# Shaping a minibinder against an LPD29 domain-containing protein

Target sequence: MTDVQLPNALANLVKPRRYLSCADTAKLIRRALKEAFPEVKFSVRSHVYSGGASINVGWTDGPTTKQVERVAKTFEGAYFDGMTDYKGGYSCAIDGEPVSFGADFVFCNRDVSADQEMKAADIFARTPRTRWTELMRRFDVSLSDALRIFDNHSSPRGAAVSFLHATPAPQFDGRRSALADSVAVLDKH

Starting binder sequence: MSEEEYERLEEIYEKYLRLLKKAKKKGDKELAEKIIDDFEKELENFDLPNQGSHDFALRFLKMVLFR

Co-folded model of the target and the binder:
């Protein structure tokens, strides 16, 4: 194919879509996460139930939830429109081969370790609320997140947990997976 | 404050932060003070819960001067 976009797009429209079960999709997510974040230990668990299927991705510390989602949510087979209470589907391709991912939704949840929580809680407990600005600014927490923490937490432990979730993880910026990058959305329905 | 107000506040803060960094780099103390005063006026446009929240936000910008 000398112009791969036009002929490949037409071929994809007529090819049968290969269905990947929720468990098969979870295997792909594990591979993609290993490619993007080789130093992080992930739990990737599939759940099939009446009316759907989902995947739960968990890890402790390390990348932010948004950083992981940029890789893992590539494999979602469905979407939900809260305004209309509508669940729709995606038609996708892996390296140009049409696929349907059998996982509707991929949920990513980052835990903070007890060690990090205790360390952060000790720091906040020793820091007067009037000095929380200095602490959060030092760790590049955004004003909006810092203000949410200040306004919504009176206890050092609650503030510390929110702070750990709000702290940027620039060492994980720009992480990519060749597998996830090979996925394309062909249609949204 | 609503999520929309937090996002708008973040956008305004980033604008003033950029301006203040430039003023600091030039050593223009008069401009830096004006930038801080203008940001403080902008904070009045937000439904911040109390004076502590206003002082927090203002100090967050001022910390640029001590780095």

The target is an LPD29 domain-containing protein from Hyphomicrobiales, possibly just one domain of it. The site comprises a helical stretch from W132 to R137, a loop at V141 and S142, and another helical stretch from L143 to N152. It mixes nonpolar side chains, such as L143 and L147, with charged ones, such as R137, R148 and D151.

Our helical minibinder meets this site mainly with its first and third helices. It has 67 residues, so every higher number below belongs to the target, and every mutation is in the binder. All structures and binding outcomes here are predicted, with none measured.

## 1. F39L and M63Q

F39L with M63Q makes predicted binding much weaker. F39, in helix 2, only grazes L143, while M63, in helix 3, lies against E134 and R137. The variant has no reliable docked position, so we cannot tell whether losing the ring or introducing the amide matters more. We keep the starting design.

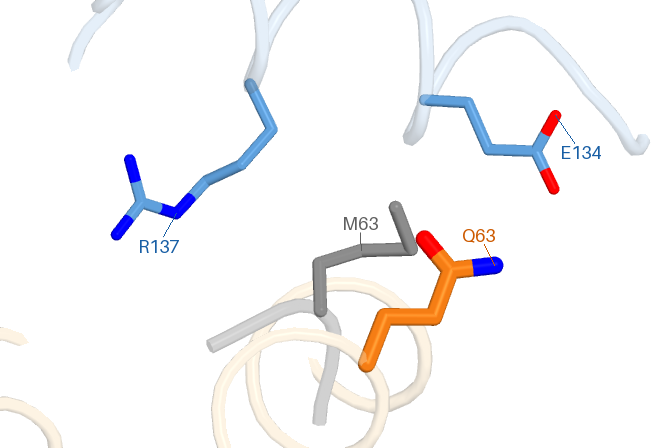
M63Q near E134 and R137, overlaid on the earlier pose, with the old side chain gray, the new one orange and target residues blue. These views use one predicted model apiece and draw its polar contacts as dashes; the text goes by what most predictions agree on, which may be fewer bonds.

## 2. Y6I, L9F and A57V

For the Y6I, L9F and A57V variant, we'd expect far weaker binding than the starting design's. Y6, in helix 1, rests on S144, L147 and R148, while L9 and A57 both touch L143. The model cannot place the variant with confidence. Enlarging both neighbors of L143 may crowd it, though losing the tyrosine could also be responsible.

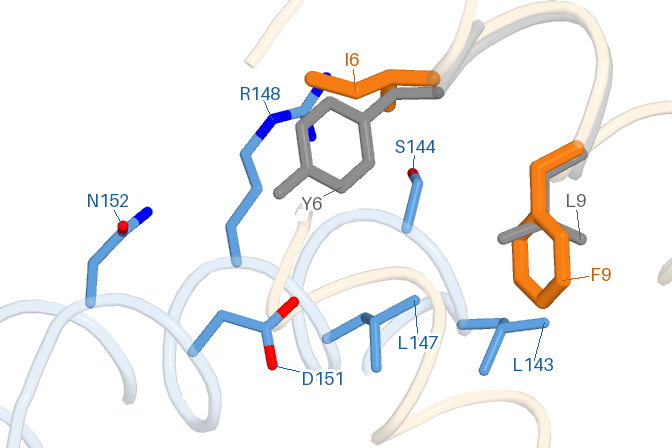
Y6I and L9F near L143, S144, L147 and R148, overlaid on the earlier pose.

## 3. P49A and F60W

P49A with F60W is predicted to be highly unfavorable for binding. The loop residue P49 touches D151, and F60 nestles among T133, M136, R137, S142, L143 and A146. No clear binding mode remains. Tryptophan may be too broad for that space, and alanine may loosen the loop.

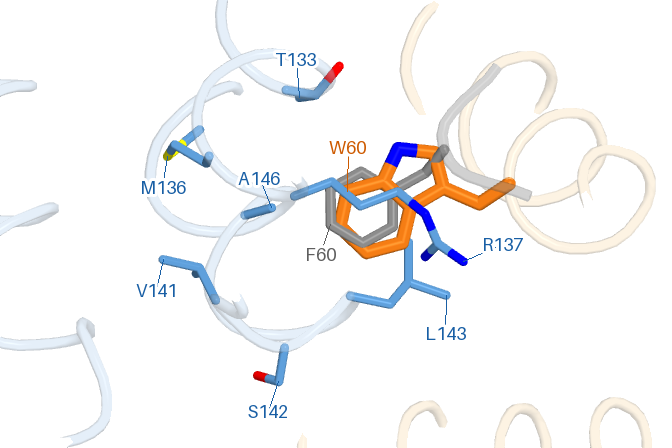
F60W among T133, M136, R137, L143 and A146.

## 4. L9I, Y13N and R67Y

The variant assessed here carries L9I, Y13N and R67Y, and its computed binding is far below the starting design's. L9 and Y13 cover L143, and Y13 also hydrogen-bonds to R137. R67Y removes a positive charge beside R137, which ought to help, yet the variant's placement is uncertain. Poorer coverage of L143 may outweigh any relief.

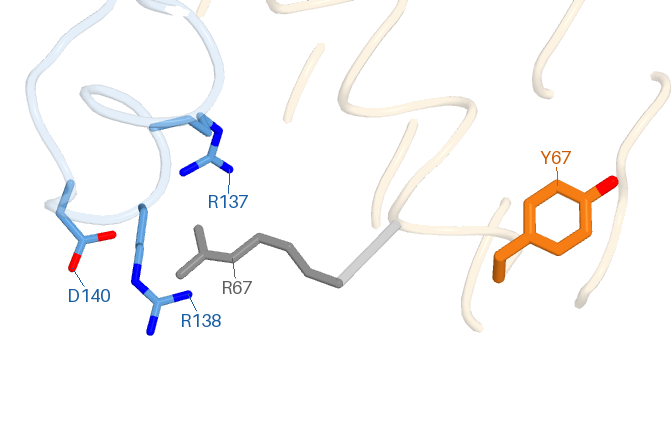
R67Y near R137, R138 and D140, overlaid on the earlier pose.

## 5. F39V, P49N and S53Y

With F39V, P49N and S53Y, binding is expected to fall sharply. Two of these sit at D151, where P49 packs and S53 makes a hydrogen bond. No dependable complex emerges. Tyrosine probably cannot put its hydroxyl where serine does, and the smaller valine at 39 might disturb the binder's own packing.

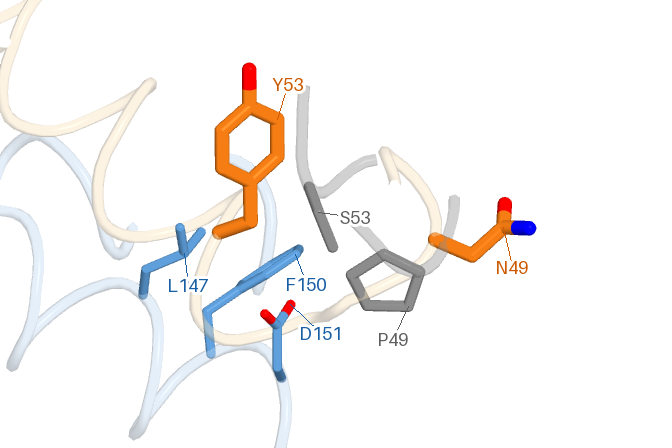
S53Y and P49N near L147, F150 and D151, overlaid on the earlier pose.

## 6. E10S and F60A

When E10S and F60A are introduced, modelled binding is greatly weakened. E10 hydrogen-bonds to the backbone of L143 and S144, at the start of a target helix, and to the S144 side chain. The variant finds no convincing fit. Serine may be too short to reach, while alanine would leave the space around F60 largely empty.

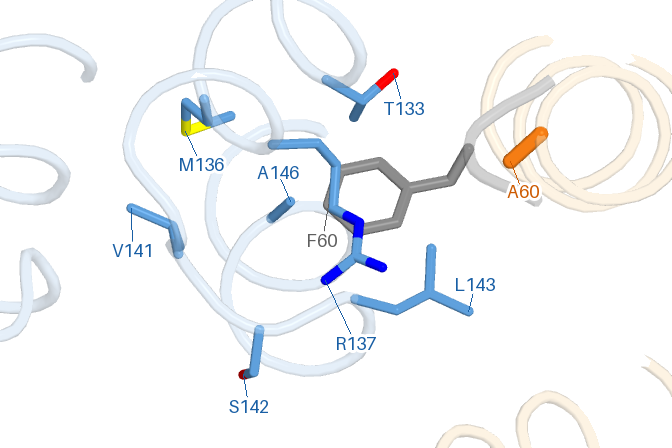
F60A among T133, M136, R137, L143 and A146.

## 7. E10Q and R67D

E10Q with R67D makes predicted binding stronger. Q10 keeps the backbone hydrogen bonds to L143 and S144, though its bond to the S144 side chain is absent in this model. At the binder's C-terminus, D67 replaces a like-charge encounter with a salt bridge to R137.

Nearby, Y6 leaves S144 and gains a hydrogen bond to D151, F60 gains a backbone hydrogen bond to R137, and the contact with M136 passes from F60 to F56. Charge reversal is the likeliest explanation for the gain, but neither mutation is tested alone. Both are carried forward in the best design so far.

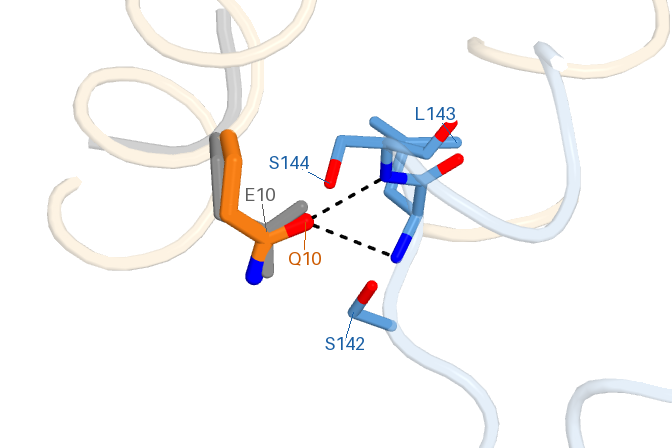
E10Q beside S142, L143 and S144.

## 8. Y6F, F56M and D67R

For Y6F, F56M and D67R together, we'd expect much weaker binding than that of the best design so far. Y6F removes the hydroxyl that bonds to D151, and D67R restores a positive charge by R137. F56M takes a ring from among W132, T133, M136, A146, L147 and F150. Any of these could explain why the docking becomes unreliable.

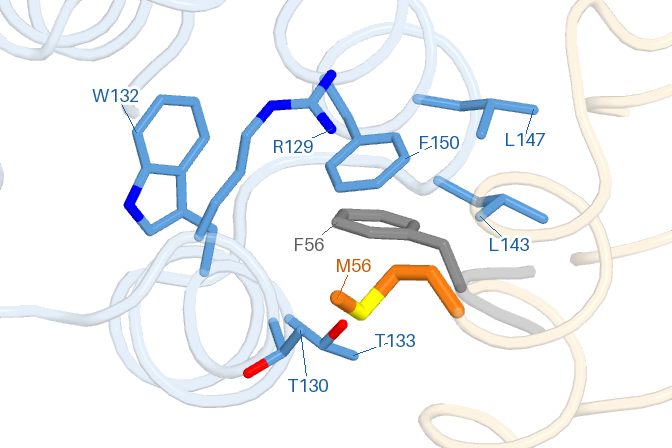
F56M near W132, T133, L147 and F150, overlaid on the earlier pose.

## 9. Y6Q, F56Y and R59L

The combination of Y6Q, F56Y and R59L is strongly unfavorable for computed binding. It gives up the ring lying on L147 and R148, adds a hydroxyl to the mostly nonpolar surroundings of F56, and forfeits R59's hydrogen bond to T133. The complex is too uncertain to separate these effects, though burying an unpaired hydroxyl is generally costly.

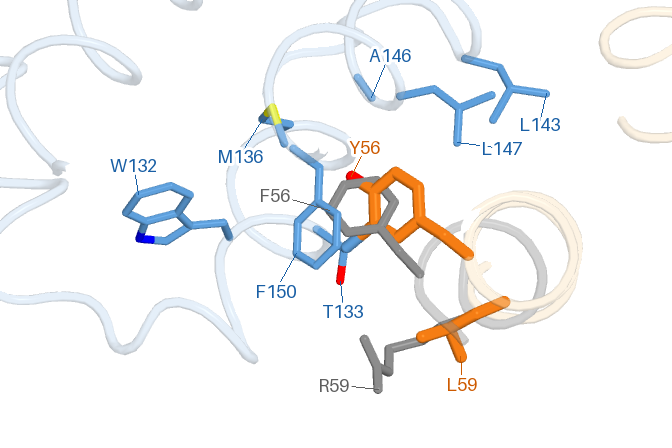
F56Y and R59L near W132, T133, L147 and F150.

## 10. Q10Y, F56P and M63L

Here we assess Q10Y, F56P and M63L, and predicted binding is far poorer than for the best design so far. Q10 loses the amide that meets the target backbone, and M63, against T133, E134 and R137, becomes branched. No trustworthy arrangement results. Proline is a natural suspect, since it both removes the F56 ring and tends to break helices.

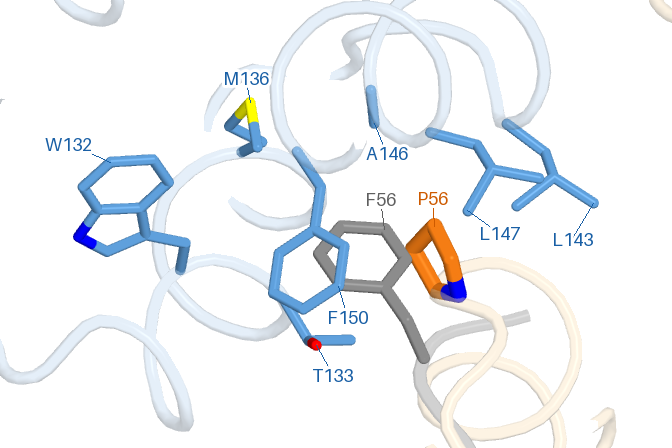
F56P near W132, A146, L147 and F150, overlaid on the earlier pose.

## 11. Y13R, S53K and F60E

Once Y13R, S53K and F60E are made, binding is expected to drop steeply. Y13 and F60 both lie on L143, and S53 bonds to D151. Although lysine might pair with D151 and glutamate with R137, the model settles on no definite fit. Charges are probably poor substitutes for rings against a leucine.

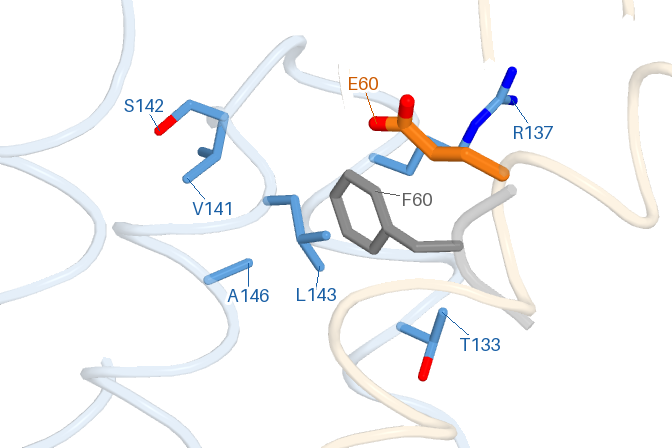
F60E near T133, R137, L143 and A146, overlaid on the earlier pose.

## 12. Y6L, P49G and D67F

Introducing Y6L, P49G and D67F severely weakens modelled binding. Leucine cannot reproduce Y6's hydrogen bond to D151, glycine has no side chain to rest there as P49 does, and phenylalanine cannot form a salt bridge with R137. These combined losses plausibly explain why the variant's position is unresolved.

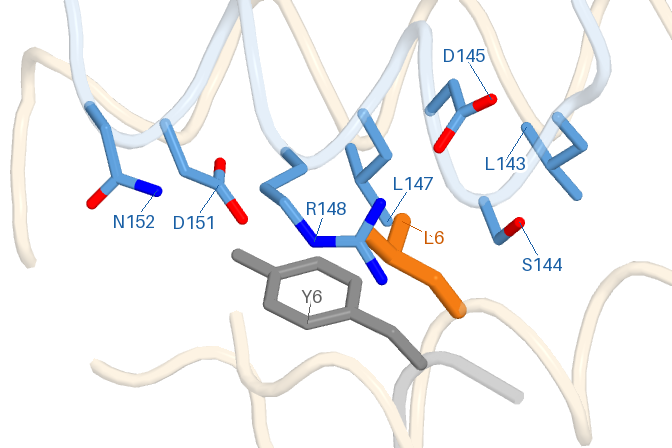
Y6L near L147, R148 and D151, overlaid on the earlier pose.

## 13. L9F, Q10L and R59K

L9F, Q10L and R59K make predicted binding much weaker, with no credible docking. R59K, beside T133, is chemically mild. The greater risks seem to be a bulkier residue against L143, as in step 2, and a leucine at 10 that cannot hydrogen-bond to the target backbone.

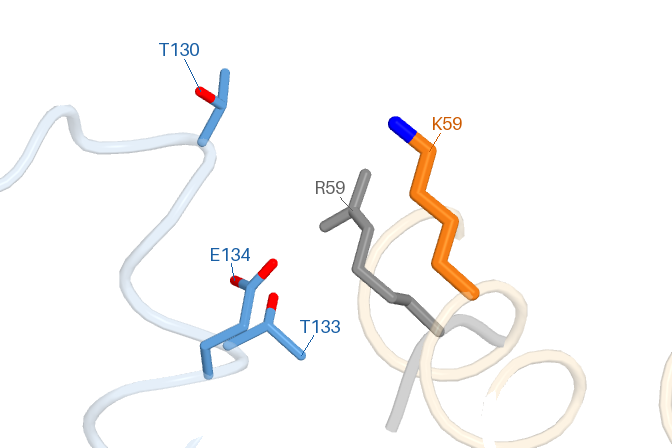
R59K near T130, T133 and E134, overlaid on the earlier pose.

## 14. Y13F, F60G and D67F

For Y13F, F60G and D67F, we'd expect binding far weaker than that of the best design so far. Phenylalanine could still cover L143 from position 13, but glycine strips away F60's broad packing and F67 cannot pair with R137. The model gives no firm placement, and we cannot judge Y13F separately.

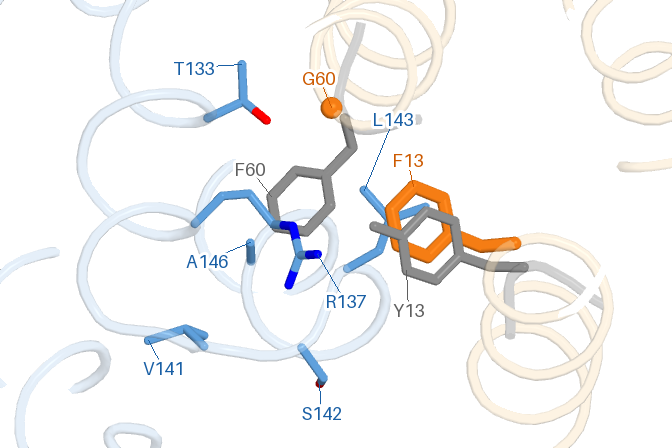
F60G and Y13F near R137, S142, L143 and A146.

## 15. S53W, R59L and F60Y

S53W, R59L and F60Y together are unfavorable for predicted binding, though the variant still docks. W53 packs against L147 and D151 but loses serine's hydrogen bond, and L59 touches T133 without bonding to it. Y60 preserves the ring's contacts and adds hydrogen bonds to the backbone of R137 and V141.

Elsewhere, Y13 bonds to R137, P49 leaves D151, and F56 trades W132 and M136 for L143. The disruption around D151 and F56 may outweigh the new bonds. The step 7 design stays.

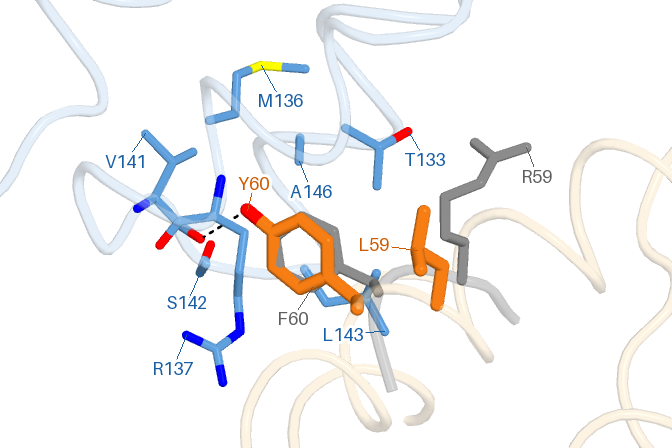
F60Y and R59L near T133, R137, V141 and L143.

## 16. L48F, R59E and M63G

This variant carries L48F, R59E and M63G, and its computed binding is stronger than that of the best design so far. The loop residue L48 only brushes L147, whereas F48 packs against it. E59 loses the hydrogen bond to T133 and scarcely reaches that residue. G63 gives up methionine's packing but makes a backbone hydrogen bond to R137, and the M136 contact returns from F56 to F60.

Better coverage of L147 and a closer approach to R137 may explain the gain, although no mutation is isolated. All three are kept.

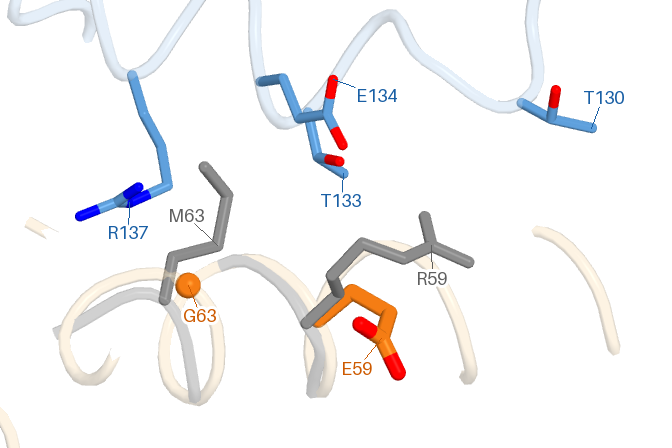
M63G and R59E near T130, T133, E134 and R137.

## What this target wants from a binder

The best design overall combines E10Q, L48F, R59E, M63G and R67D. It has a confidently modelled interface and is predicted to bind far better than the starting design.

Final binder sequence: MSEEEYERLQEIYEKYLRLLKKAKKKGDKELAEKIIDDFEKELENFDFPNQGSHDFALEFLKGVLFD

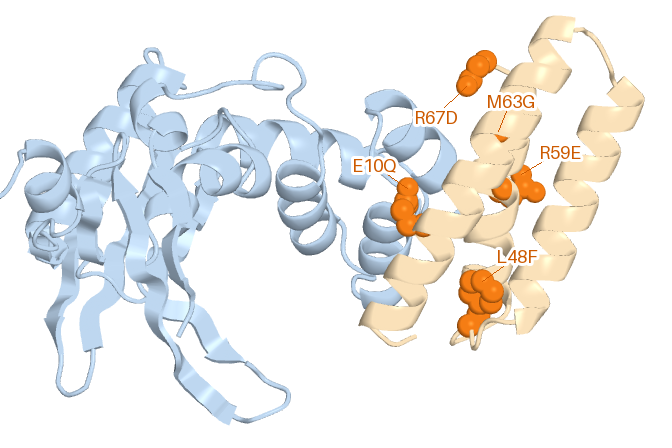
The final complex, with the target pale blue, the binder pale orange and side chains that differ from the start as orange spheres.

The predictions favor a nonpolar center built on the binder's F56 and F60. L9, Y13 and the small A57 help enclose the target's L143, while Y6 and F48 cover L147.

Around this center, they favor well-placed polar partners: glutamine at 10 for the backbone of L143 and S144, Y6 and S53 for D151 with P49 alongside, E3 and E7 for R148, and aspartate at 67 for R137. Glycine is accommodated at 63, and a hydrogen bond from 59 to T133 appears dispensable.

They disfavor variants that remove the central rings, crowd L143, give up the hydrogen bonds to D151 or place a positive charge beside R137. Because every step changes several residues, these preferences are inferences from combinations.